# Replacements at the Interface of a Nanobody and an I36-Family Protein

## The starting design and how it sat

The target was a peptidase inhibitor family I36 protein from Allokutzneria, and the binder was a nanobody of 118 residues. Structures and outcomes alike were computed, not measured, so experiments might show different effects on binding.

Target sequence: MRKALATGLALAFVTSGIVTGGAHAGEVTIAGYETCPAGKVCVYERWHGTGPRWEVPGCGWWELPSWIRNEVSSVRTHGNAMRLLDLADGTIVGNVRAHTSTNLASWEDDRADKVYVEC

Starting nanobody sequence: QVQLVESGGGLVQPGGSLRLSCVDSRSISDNTQPNWYRQAPGKERELVAALLSERVPYYADSVKGRFTISRDNAKNTVYLQMRDLKPEDTAVYYCNLRETGSPAKSPWGQGTQVTVSS

Structure prediction before any mutation:
């Protein structure tokens, strides 16, 4: 299930796609991932590091907040690898190395309940 | 035809221990993620433990501190050591082996019954 509602910025996808004056209007951009602070692991509701973002608080196991549970579509890592787990059937629905920005695979998308951050 | 075979269940008193085993004729490797599930009558099957890697176990809150998942690749066997068993642990227990990076699921085995009662 894709999330159609969350915009990175109202004009911002349009504004992250801000082309005029430094933005890309109407284009899909890869650049949403830079919103993830250095050293952090972030999960995003939409593809390409866009939409609502949750910054994972630290190492180890964390439950995703209810507003992004089963909604994760892209992830950003820095120095720490991470794994996403779907509790409904015990599937790893994200196995992401350090220093990676990526969309989840279609079979992984919109499923994660918990995250593990390796430190 | 390859099958998962769970064993080690039985009738046990509250506070007791059991060790469940799961054997698959296929090789178990470092890319294999063993999961244990249980299903009580009238309830949905739930994940109770998973071994995401040698060093990264997951346990459901209801069993944390009491259950330990492990594997022995040389014997193609996955274990669930259950301690301090409670009546609410009564269920059929299933294992399932998954491969990292794959959506493929192993077929379910027959499971092994664990009954905790005085």
């Amino acid at each position: 299930m894709r999330k159609a509602l969350a915009t990175g910025l109202a004009l911002a996808f349009v504004t992250s796609g801000i082309v005029t004056g430094g933005a890309h209007a109407g284009e899909v951009t890869i650049a949403g991932y830079e919103t993830c602070p250095a050293g952090k692991v972030c999960v995003y509701e939409r593809w390409h590091g866009t939409g609502p973002r949750w910054e994972v608080p630290g190492c180890g196991w964390w439950e995703l907040p209810s507003w992004i549970r089963n909604e994760v579509s892209s992830v950003r890592t820095h120095g720490n690898a991470m794994r996403l787990l779907d509790l409904a059937d015990g599937t790893i629905v994200g196995n992401v190395r350090a220093h990676t920005s990526t969309n989840l695979a279609s079979w992984e998308d919109d499923r994660a309940d918990k995250v593990y951050v390796e430190c | 035809q390859v099958q998962l075979v769970e064993s080690g269940g039985g009738l046990v008193q509250p506070g007791g221990s059991l060790r469940l085993s799961c054997v698959d004729s296929r090789s178990i490797s470092d890319n294999t993620q063993p999961n244990w599930y249980r299903q009580a009558p009238g309830k949905e099957r739930e994940l109770v433990a998973a071994l995401l890697s040698e060093r990264v176990p997951y346990y459901a809150d209801s069993v944390k501190g009491r259950f330990t998942i492990s594997r022995d690749n040389a014997k193609n066997t996955v274990y669930l050591q259950m301690r301090d068993l409670k009546p609410e642990d009564t269920a059929v227990y299933y294992c399932n082996l998954r491969e990292t990076g794959s959506p493929a699921k192993s077929p379910w085995g027959q499971g092994t019954q664990v009954t905790v009662s005085s």

Both chains were numbered sequentially, so the nanobody positions do not follow an antibody numbering scheme.

In the modelled complex, the nanobody lay against strands and loops of the target, with W107 in a helix at one edge. From CDR1, the side chains of Q33 and N35 hydrogen-bonded to the backbone of the target's G90, and Q33 also rested on I92. In CDR2, L52 sat against W61, R83 and I92, V56 against W61 and Y116, and Y58 against W61, L85, L87 and K114, while the backbone of P57 hydrogen-bonded to W61. In CDR3, R98 hydrogen-bonded to T91 and to the backbone of D89, K105 formed a salt bridge with D89, and P103 met W107. Framework residues Y37 and L47 touched D89 and G90, and the nanobody's D61 lay near the target's E63, a like charge.

Each mutant below was built from the best design so far, called the incumbent. At first this was the starting design.

## L52F with R98Q

The first mutant carried a CDR2 and a CDR3 replacement. L52 had lain against the target's W61, R83 and I92, and R98 had hydrogen-bonded to T91 and the backbone of D89. Together, the replacements were predicted to leave the nanobody a weaker binder than the incumbent, which was retained. The model could not place either new side chain reliably. Glutamine's lack of arginine's positive charge, beside the acidic D89, may have contributed, but the pair left the two effects unseparated.

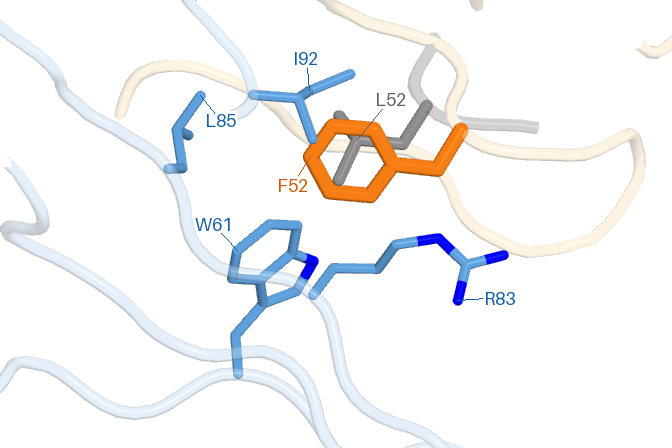
In this close-up of L52F, the old side chain is gray, the new one orange and the target's W61, R83, L85 and I92 blue. Dashes in these pictures mark polar contacts in a single prediction; the text follows the consensus of the predictions, so the two can differ.

## R98N with G101M

Here R98, with the same hydrogen bonds to D89 and T91, became asparagine, and G101, which had only grazed the target's W107, became methionine. The affinity flag for this mutant pointed down in the prediction, and far down, so the incumbent stood. No dependable pose emerged for either residue. Asparagine is shorter than arginine and uncharged, which may have cost the contacts around D89, although the methionine could equally have been at fault.

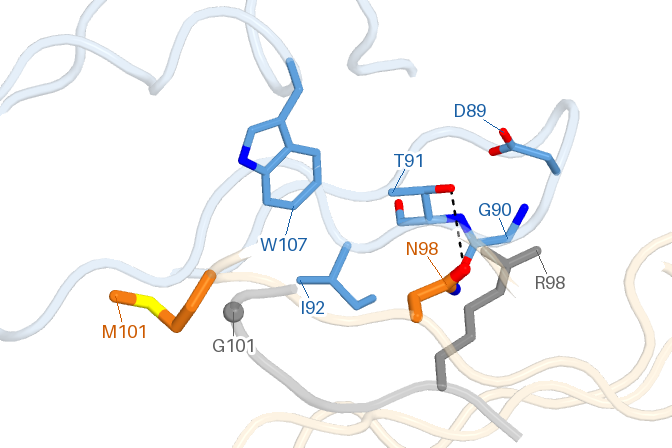
This close-up shows R98N and G101M with the target's D89, G90, T91, I92 and W107.

## K105E

K105, in CDR3, had formed a salt bridge with the target's D89, and a single replacement made it glutamate. Taken alone, the K105E mutant was predicted to bind the target less tightly than the incumbent, which was kept. The interface was no longer modelled with confidence. The likely reason was charge: glutamate would have faced D89 with a negative group where a positive one had been.

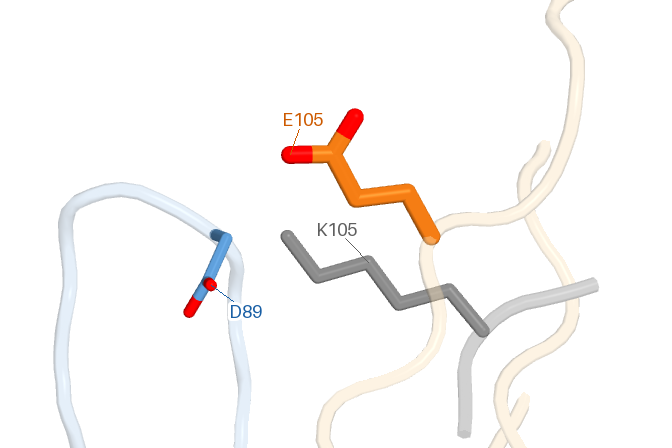
This close-up shows K105E beside the target's D89.

## S29D with T100W

S29, in CDR1, had made no steady contact with the target, and T100, in CDR3, had only skimmed N95. With aspartate and tryptophan in their places, affinity for the target would probably decrease, and by a large margin, according to the prediction. The incumbent was unchanged. Neither new residue could be positioned with confidence. Tryptophan is far larger than threonine and may not have fitted, but the mutant did not separate it from S29D.

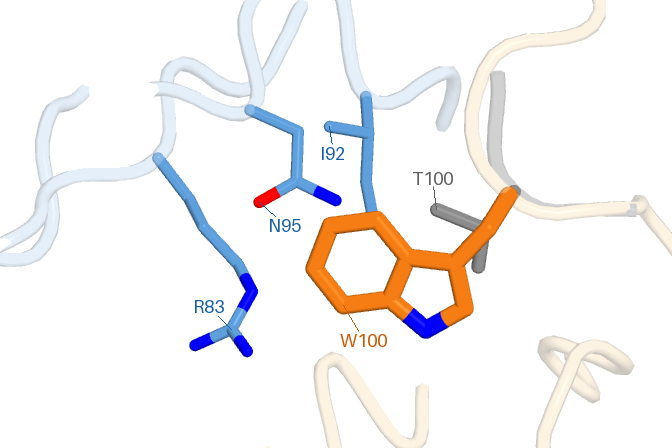
This close-up shows T100W laid onto the earlier design's pose, with the target's R83, I92 and N95.

## P57A

P57, in CDR2, had reached the target through its backbone, which hydrogen-bonded to W61. The replacement was alanine. The P57A mutant's predicted binding to the target outperformed that of the incumbent, and it became the new incumbent. A57 kept the backbone hydrogen bond, while neighbouring V56 lost its contact with W61. The contacts therefore did not explain the gain; they showed only that the hydrogen bond did not require proline.

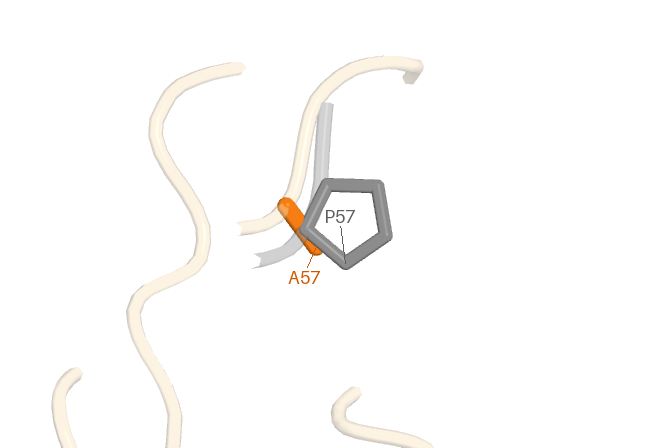
This close-up shows P57A, with no target residue close enough to be drawn.

## S29D with V56I

S29 was again without a steady target contact, and V56 now rested on the target's Y116 alone. The replacements were aspartate and isoleucine. In this mutant, recognition of the target was predicted to be improved over the incumbent, and both replacements were carried forward. I56 kept Y116 and added E118, whereas D29 still touched nothing steadily. Isoleucine's slightly larger nonpolar side chain may have helped, though a share for S29D could not be excluded.

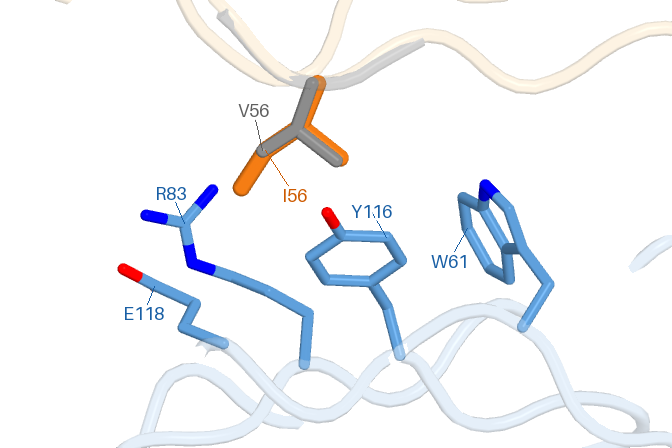
This close-up shows V56I with the target's W61, R83, Y116 and E118.

## Y58V with R98Y

Y58 had spread over the target's W61, L85, L87 and K114, and R98 still hydrogen-bonded to T91 and the backbone of D89. Valine and tyrosine replaced them. The model expected these replacements to leave the nanobody a much weaker binder, and the incumbent remained. Neither side chain was placed reliably. Valine is smaller than tyrosine and has no aromatic ring, so it probably covered less of that broad patch; the loss of arginine was an equally open explanation.

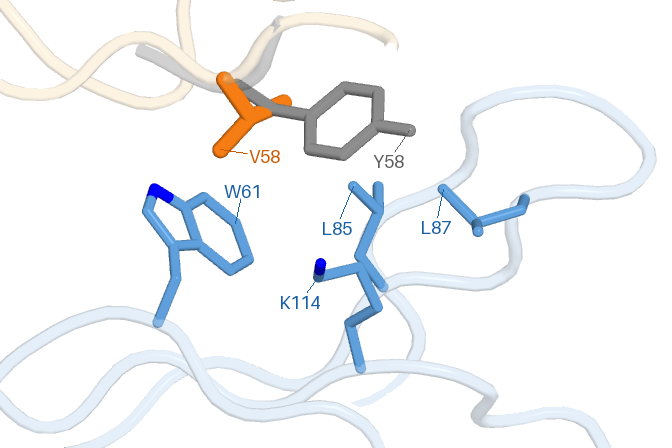
This close-up shows Y58V laid onto the earlier design's pose, with the target's W61, L85, L87 and K114.

## S53T with R98D

S53, in CDR2, had just brushed the target's R83. It became threonine while R98, with its hydrogen bonds to D89 and T91, became aspartate. The predicted affinity flag was down, again by a wide margin, and the incumbent was not displaced. The modelled pose was not trustworthy. Exchanging a positive for a negative side chain near D89 probably introduced repulsion, although S53T was not tested separately.

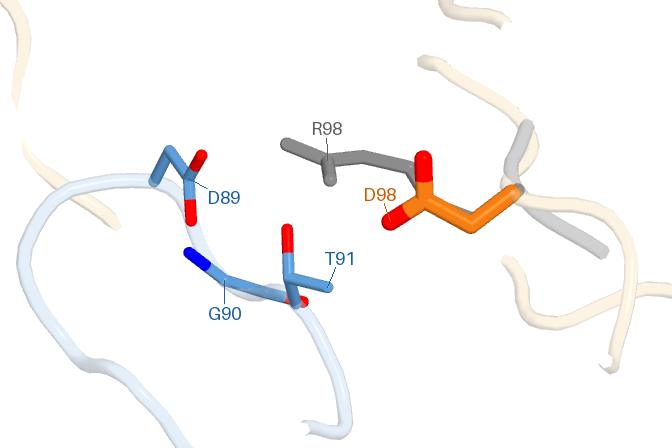
This close-up shows R98D laid onto the earlier design's pose, with the target's D89, G90 and T91.

## Q33N with G101N

Q33 had hydrogen-bonded to the backbone of the target's G90 and rested on I92, while G101 had only grazed W107. Both became asparagine. Taken together, the replacements were predicted to bind the target more tightly than the incumbent, and the mutant took its place. N33 kept I92 but gave up the bond to G90, and N101 gained a hydrogen bond to N95. That new polar contact may have outweighed the lost one, but the two contributions were not isolated.

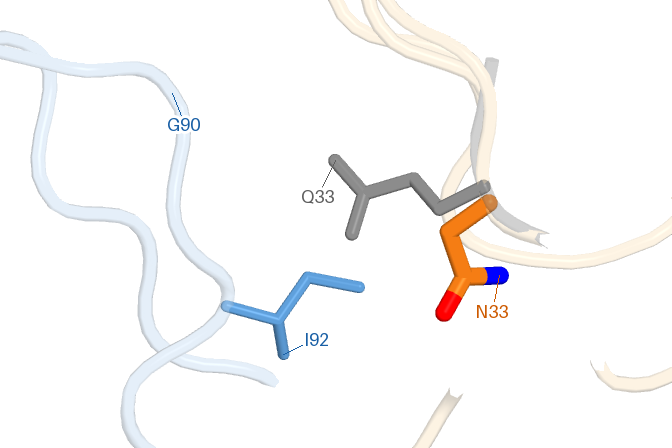
This close-up shows Q33N with the target's G90 and I92.

## N33E with S102T

N33 now lay against the target's I92, and S102, in CDR3, lightly touched W107. With glutamate and threonine there, affinity for the target would probably fall sharply, by the model's estimate, and the incumbent was kept. E33 made only slight contact with I92, T102 behaved much as S102 had, and I56 lost R83, although K105 gained packing against D89. A charged side chain suits nonpolar I92 poorly, which may explain part of the drop.

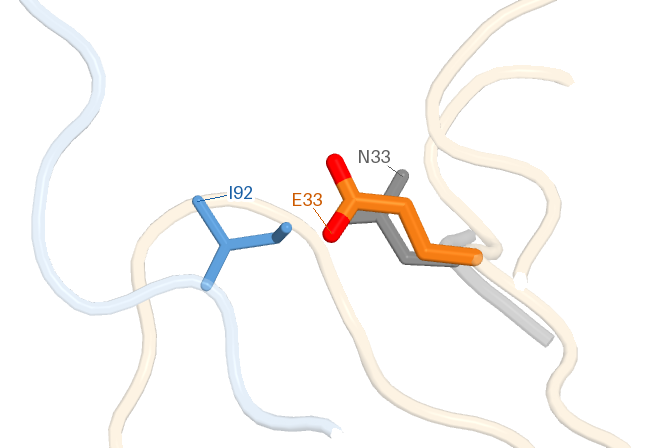
This close-up shows N33E with the target's I92.

## L52F

L52 still sat against the target's W61, R83 and I92, and phenylalanine was now tried there by itself. The L52F mutant's predicted binding to the target fell far short of the incumbent's, and the replacement was dropped. F52 held W61 and I92 and exchanged R83 for L85, but N33 lost I92 and I56 lost R83. The bulkier ring may have disturbed its neighbours.

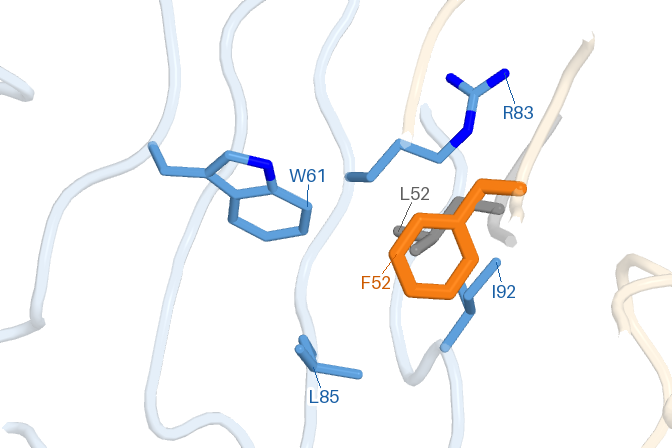
This close-up shows L52F with the target's W61, R83, L85 and I92.

## T100Y with N101G

T100 had skimmed the target's N95, to which N101 hydrogen-bonded. Tyrosine and glycine replaced them. Recognition of the target was predicted to be much poorer in this mutant than in the incumbent, which stayed in place. Y100 nevertheless met I92, G94, N95 and W107 and hydrogen-bonded to E108 and the backbone of N95, and N35 gained packing on G90. G101 kept only a light touch on W107. The lost N101 bond was one possible cost, but the contacts as a whole did not explain the result.

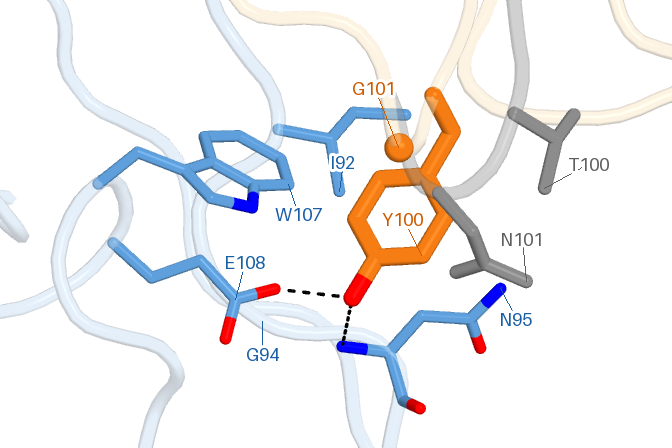
This close-up shows T100Y and N101G with the target's I92, G94, N95, W107 and E108.

## T32I with N101G

T32, in CDR1, had no steady target contact, and N101 held its hydrogen bond to N95. The replacements were isoleucine and glycine. They were predicted to leave the nanobody a far weaker binder, and the incumbent persisted. I32 remained without a steady contact, G101 only grazed W107, and N35 gained packing on G90. Glycine has no side chain with which to replace asparagine's polar contact, a plausible cause, though T32I may have contributed.

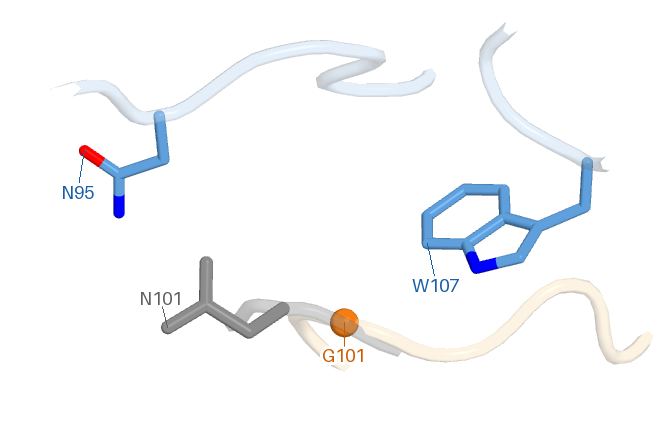
This close-up shows N101G with the target's N95 and W107.

## N35D with S102R

N35 had hydrogen-bonded to the backbone of the target's G90, and S102 had lightly touched W107. They became aspartate and arginine. The predicted affinity flag pointed steeply down, leaving the incumbent as it was. Neither residue settled into a credible position. Aspartate brought a negative charge towards a surface that already carried D89, which may have been unfavourable, but S102R clouded the attribution.

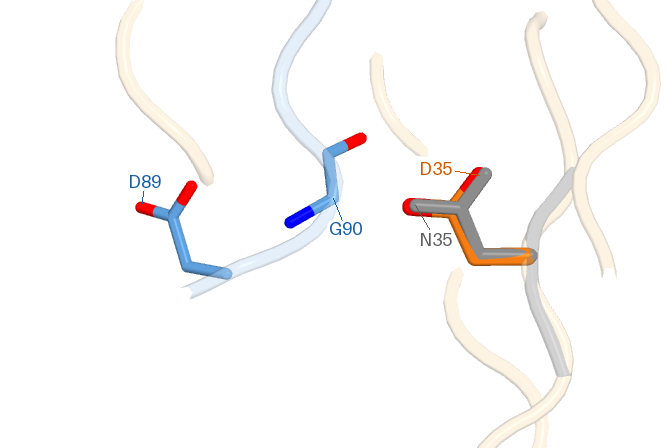
This close-up shows N35D laid onto the earlier design's pose, with the target's D89 and G90.

## I56F with S102N

I56 now lay against the target's R83, Y116 and E118, and S102 again made slight contact with W107. Phenylalanine and asparagine were introduced. As a pair, they were predicted to bind the target far less tightly than the incumbent, which was retained. The model gave no firm placement for either. Phenylalanine may have been too bulky for the space isoleucine had filled, but S102N could not be ruled out.

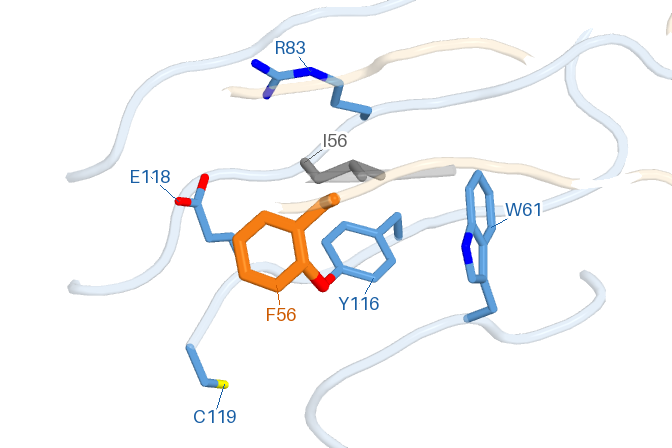
This close-up shows I56F with the target's W61, R83, Y116, E118 and C119.

## I56D with Y58M

This mutant altered two CDR2 residues: I56, against the target's R83, Y116 and E118, and Y58, against W61, L85, L87 and K114. With aspartate and methionine there, affinity for the target would probably drop heavily, the prediction indicated, and the incumbent held. The arrangement could not be modelled with confidence. Aspartate's charge near acidic E118 and the loss of tyrosine's ring were both plausible causes, and they were not separated.

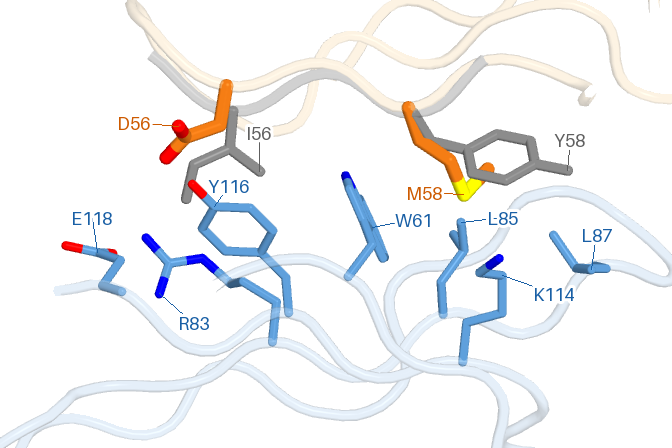
This close-up shows Y58M and I56D laid onto the earlier design's pose, with the target's W61, R83, L85, L87, K114, Y116 and E118.

## I56V with S102G

I56 had the same three target neighbours, R83, Y116 and E118, and S102 its slight contact with W107. Valine and glycine replaced them. The mutant's predicted binding to the target badly underperformed the incumbent's, so neither replacement was kept. V56 retained only Y116, while G102 still grazed W107. The smaller valine probably covered less of the target, although S102G may also have mattered.

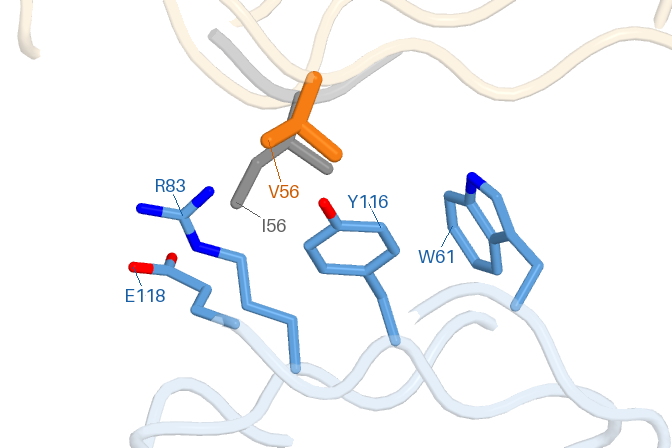
This close-up shows I56V with the target's W61, R83, Y116 and E118.

## A57S with P103F

The backbone of A57 had hydrogen-bonded to the target's W61, and P103, in CDR3, had rested on W107. They became serine and phenylalanine. Recognition of the target was predicted to be far poorer than in the incumbent, which was left unaltered. No reliable contacts could be assigned to either residue. Phenylalanine is larger than proline and may have crowded W107, but the effect of A57S was not isolated.

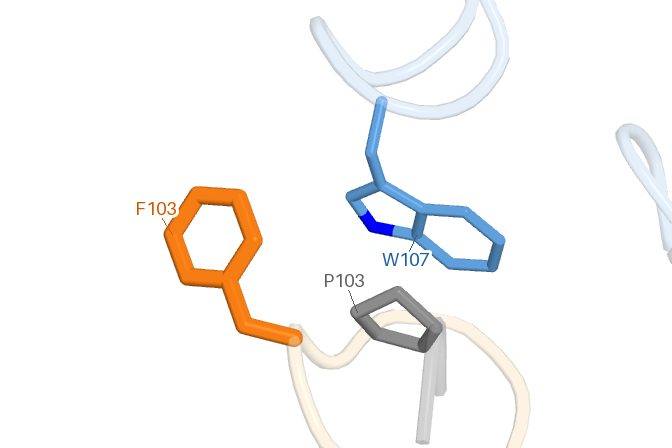
This close-up shows P103F laid onto the earlier design's pose, with the target's W107.

## T100I

T100 had made only a slight contact with the target's N95, and isoleucine replaced it alone. The model predicted that this would leave the nanobody a much weaker binder, and the incumbent was kept. I100 touched N95 as lightly as before, R98 gained a salt bridge with D89, and I56 lost R83. Isoleucine lacks threonine's polar group, which may have mattered, but these contacts did not account for so large a drop.

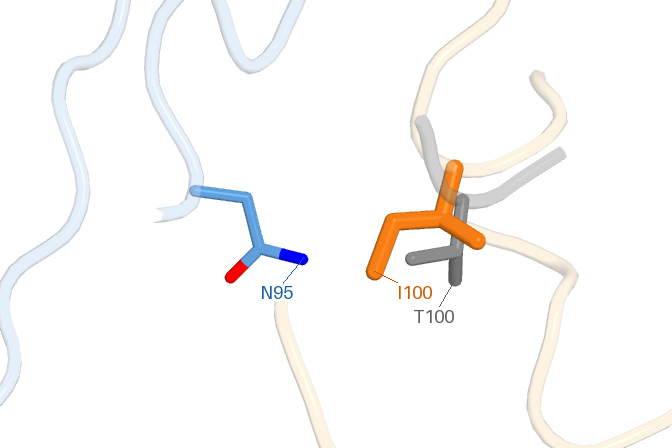
This close-up shows T100I with the target's N95.

## The final design

The best design was the mutant that had gained Q33N and G101N, on top of P57A, S29D and V56I. It was predicted to bind far more strongly than the starting design, and its modelled interface was confident.

Final nanobody sequence: QVQLVESGGGLVQPGGSLRLSCVDSRSIDDNTNPNWYRQAPGKERELVAALLSERIAYYADSVKGRFTISRDNAKNTVYLQMRDLKPEDTAVYYCNLRETNSPAKSPWGQGTQVTVSS

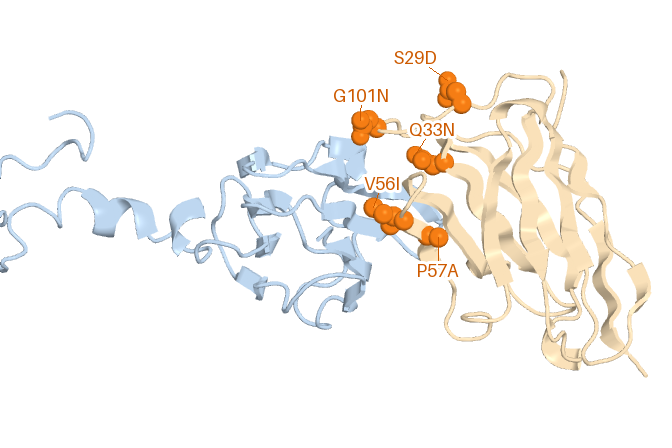
The whole final complex is shown with the target pale blue, the nanobody pale orange and the side chains that differ from the start as orange spheres.

## What this target wanted from a binder

The predictions favored a nonpolar, well-fitted CDR2. Leucine at position 52 was preferred to phenylalanine, which was much worse when tested alone. At position 56, isoleucine sat well against R83, Y116 and E118; valine, phenylalanine and aspartate all accompanied losses, though always with a partner. Tyrosine at position 58 covered W61, L85, L87 and K114, and valine and methionine both appeared in much weaker mutants, again paired. At position 57, alanine was favored over proline, with the W61 contact coming from the backbone.

Around D89, the predictions favored positive charge. K105E was worse by itself, and every mutant that replaced R98 was weaker, although none tested that position alone. N35, bonded to the backbone of G90, also appeared best left as asparagine, on the evidence of one paired mutant.

Near I92 and N95, small polar side chains were favored: asparagine at positions 33 and 101, and threonine at 100. T100I failed alone despite little change in local contact, and T100Y failed in a pair despite many new contacts, so added contacts were no guarantee of predicted affinity. P103 against W107 was probably worth keeping, but its evidence was also paired. The roles of S29D and of the changes at S102 remained unresolved.

Overall, the predictions advised against negative charge facing D89 or E118, extra bulk at positions 52 and 100, and the loss of CDR2's nonpolar cover.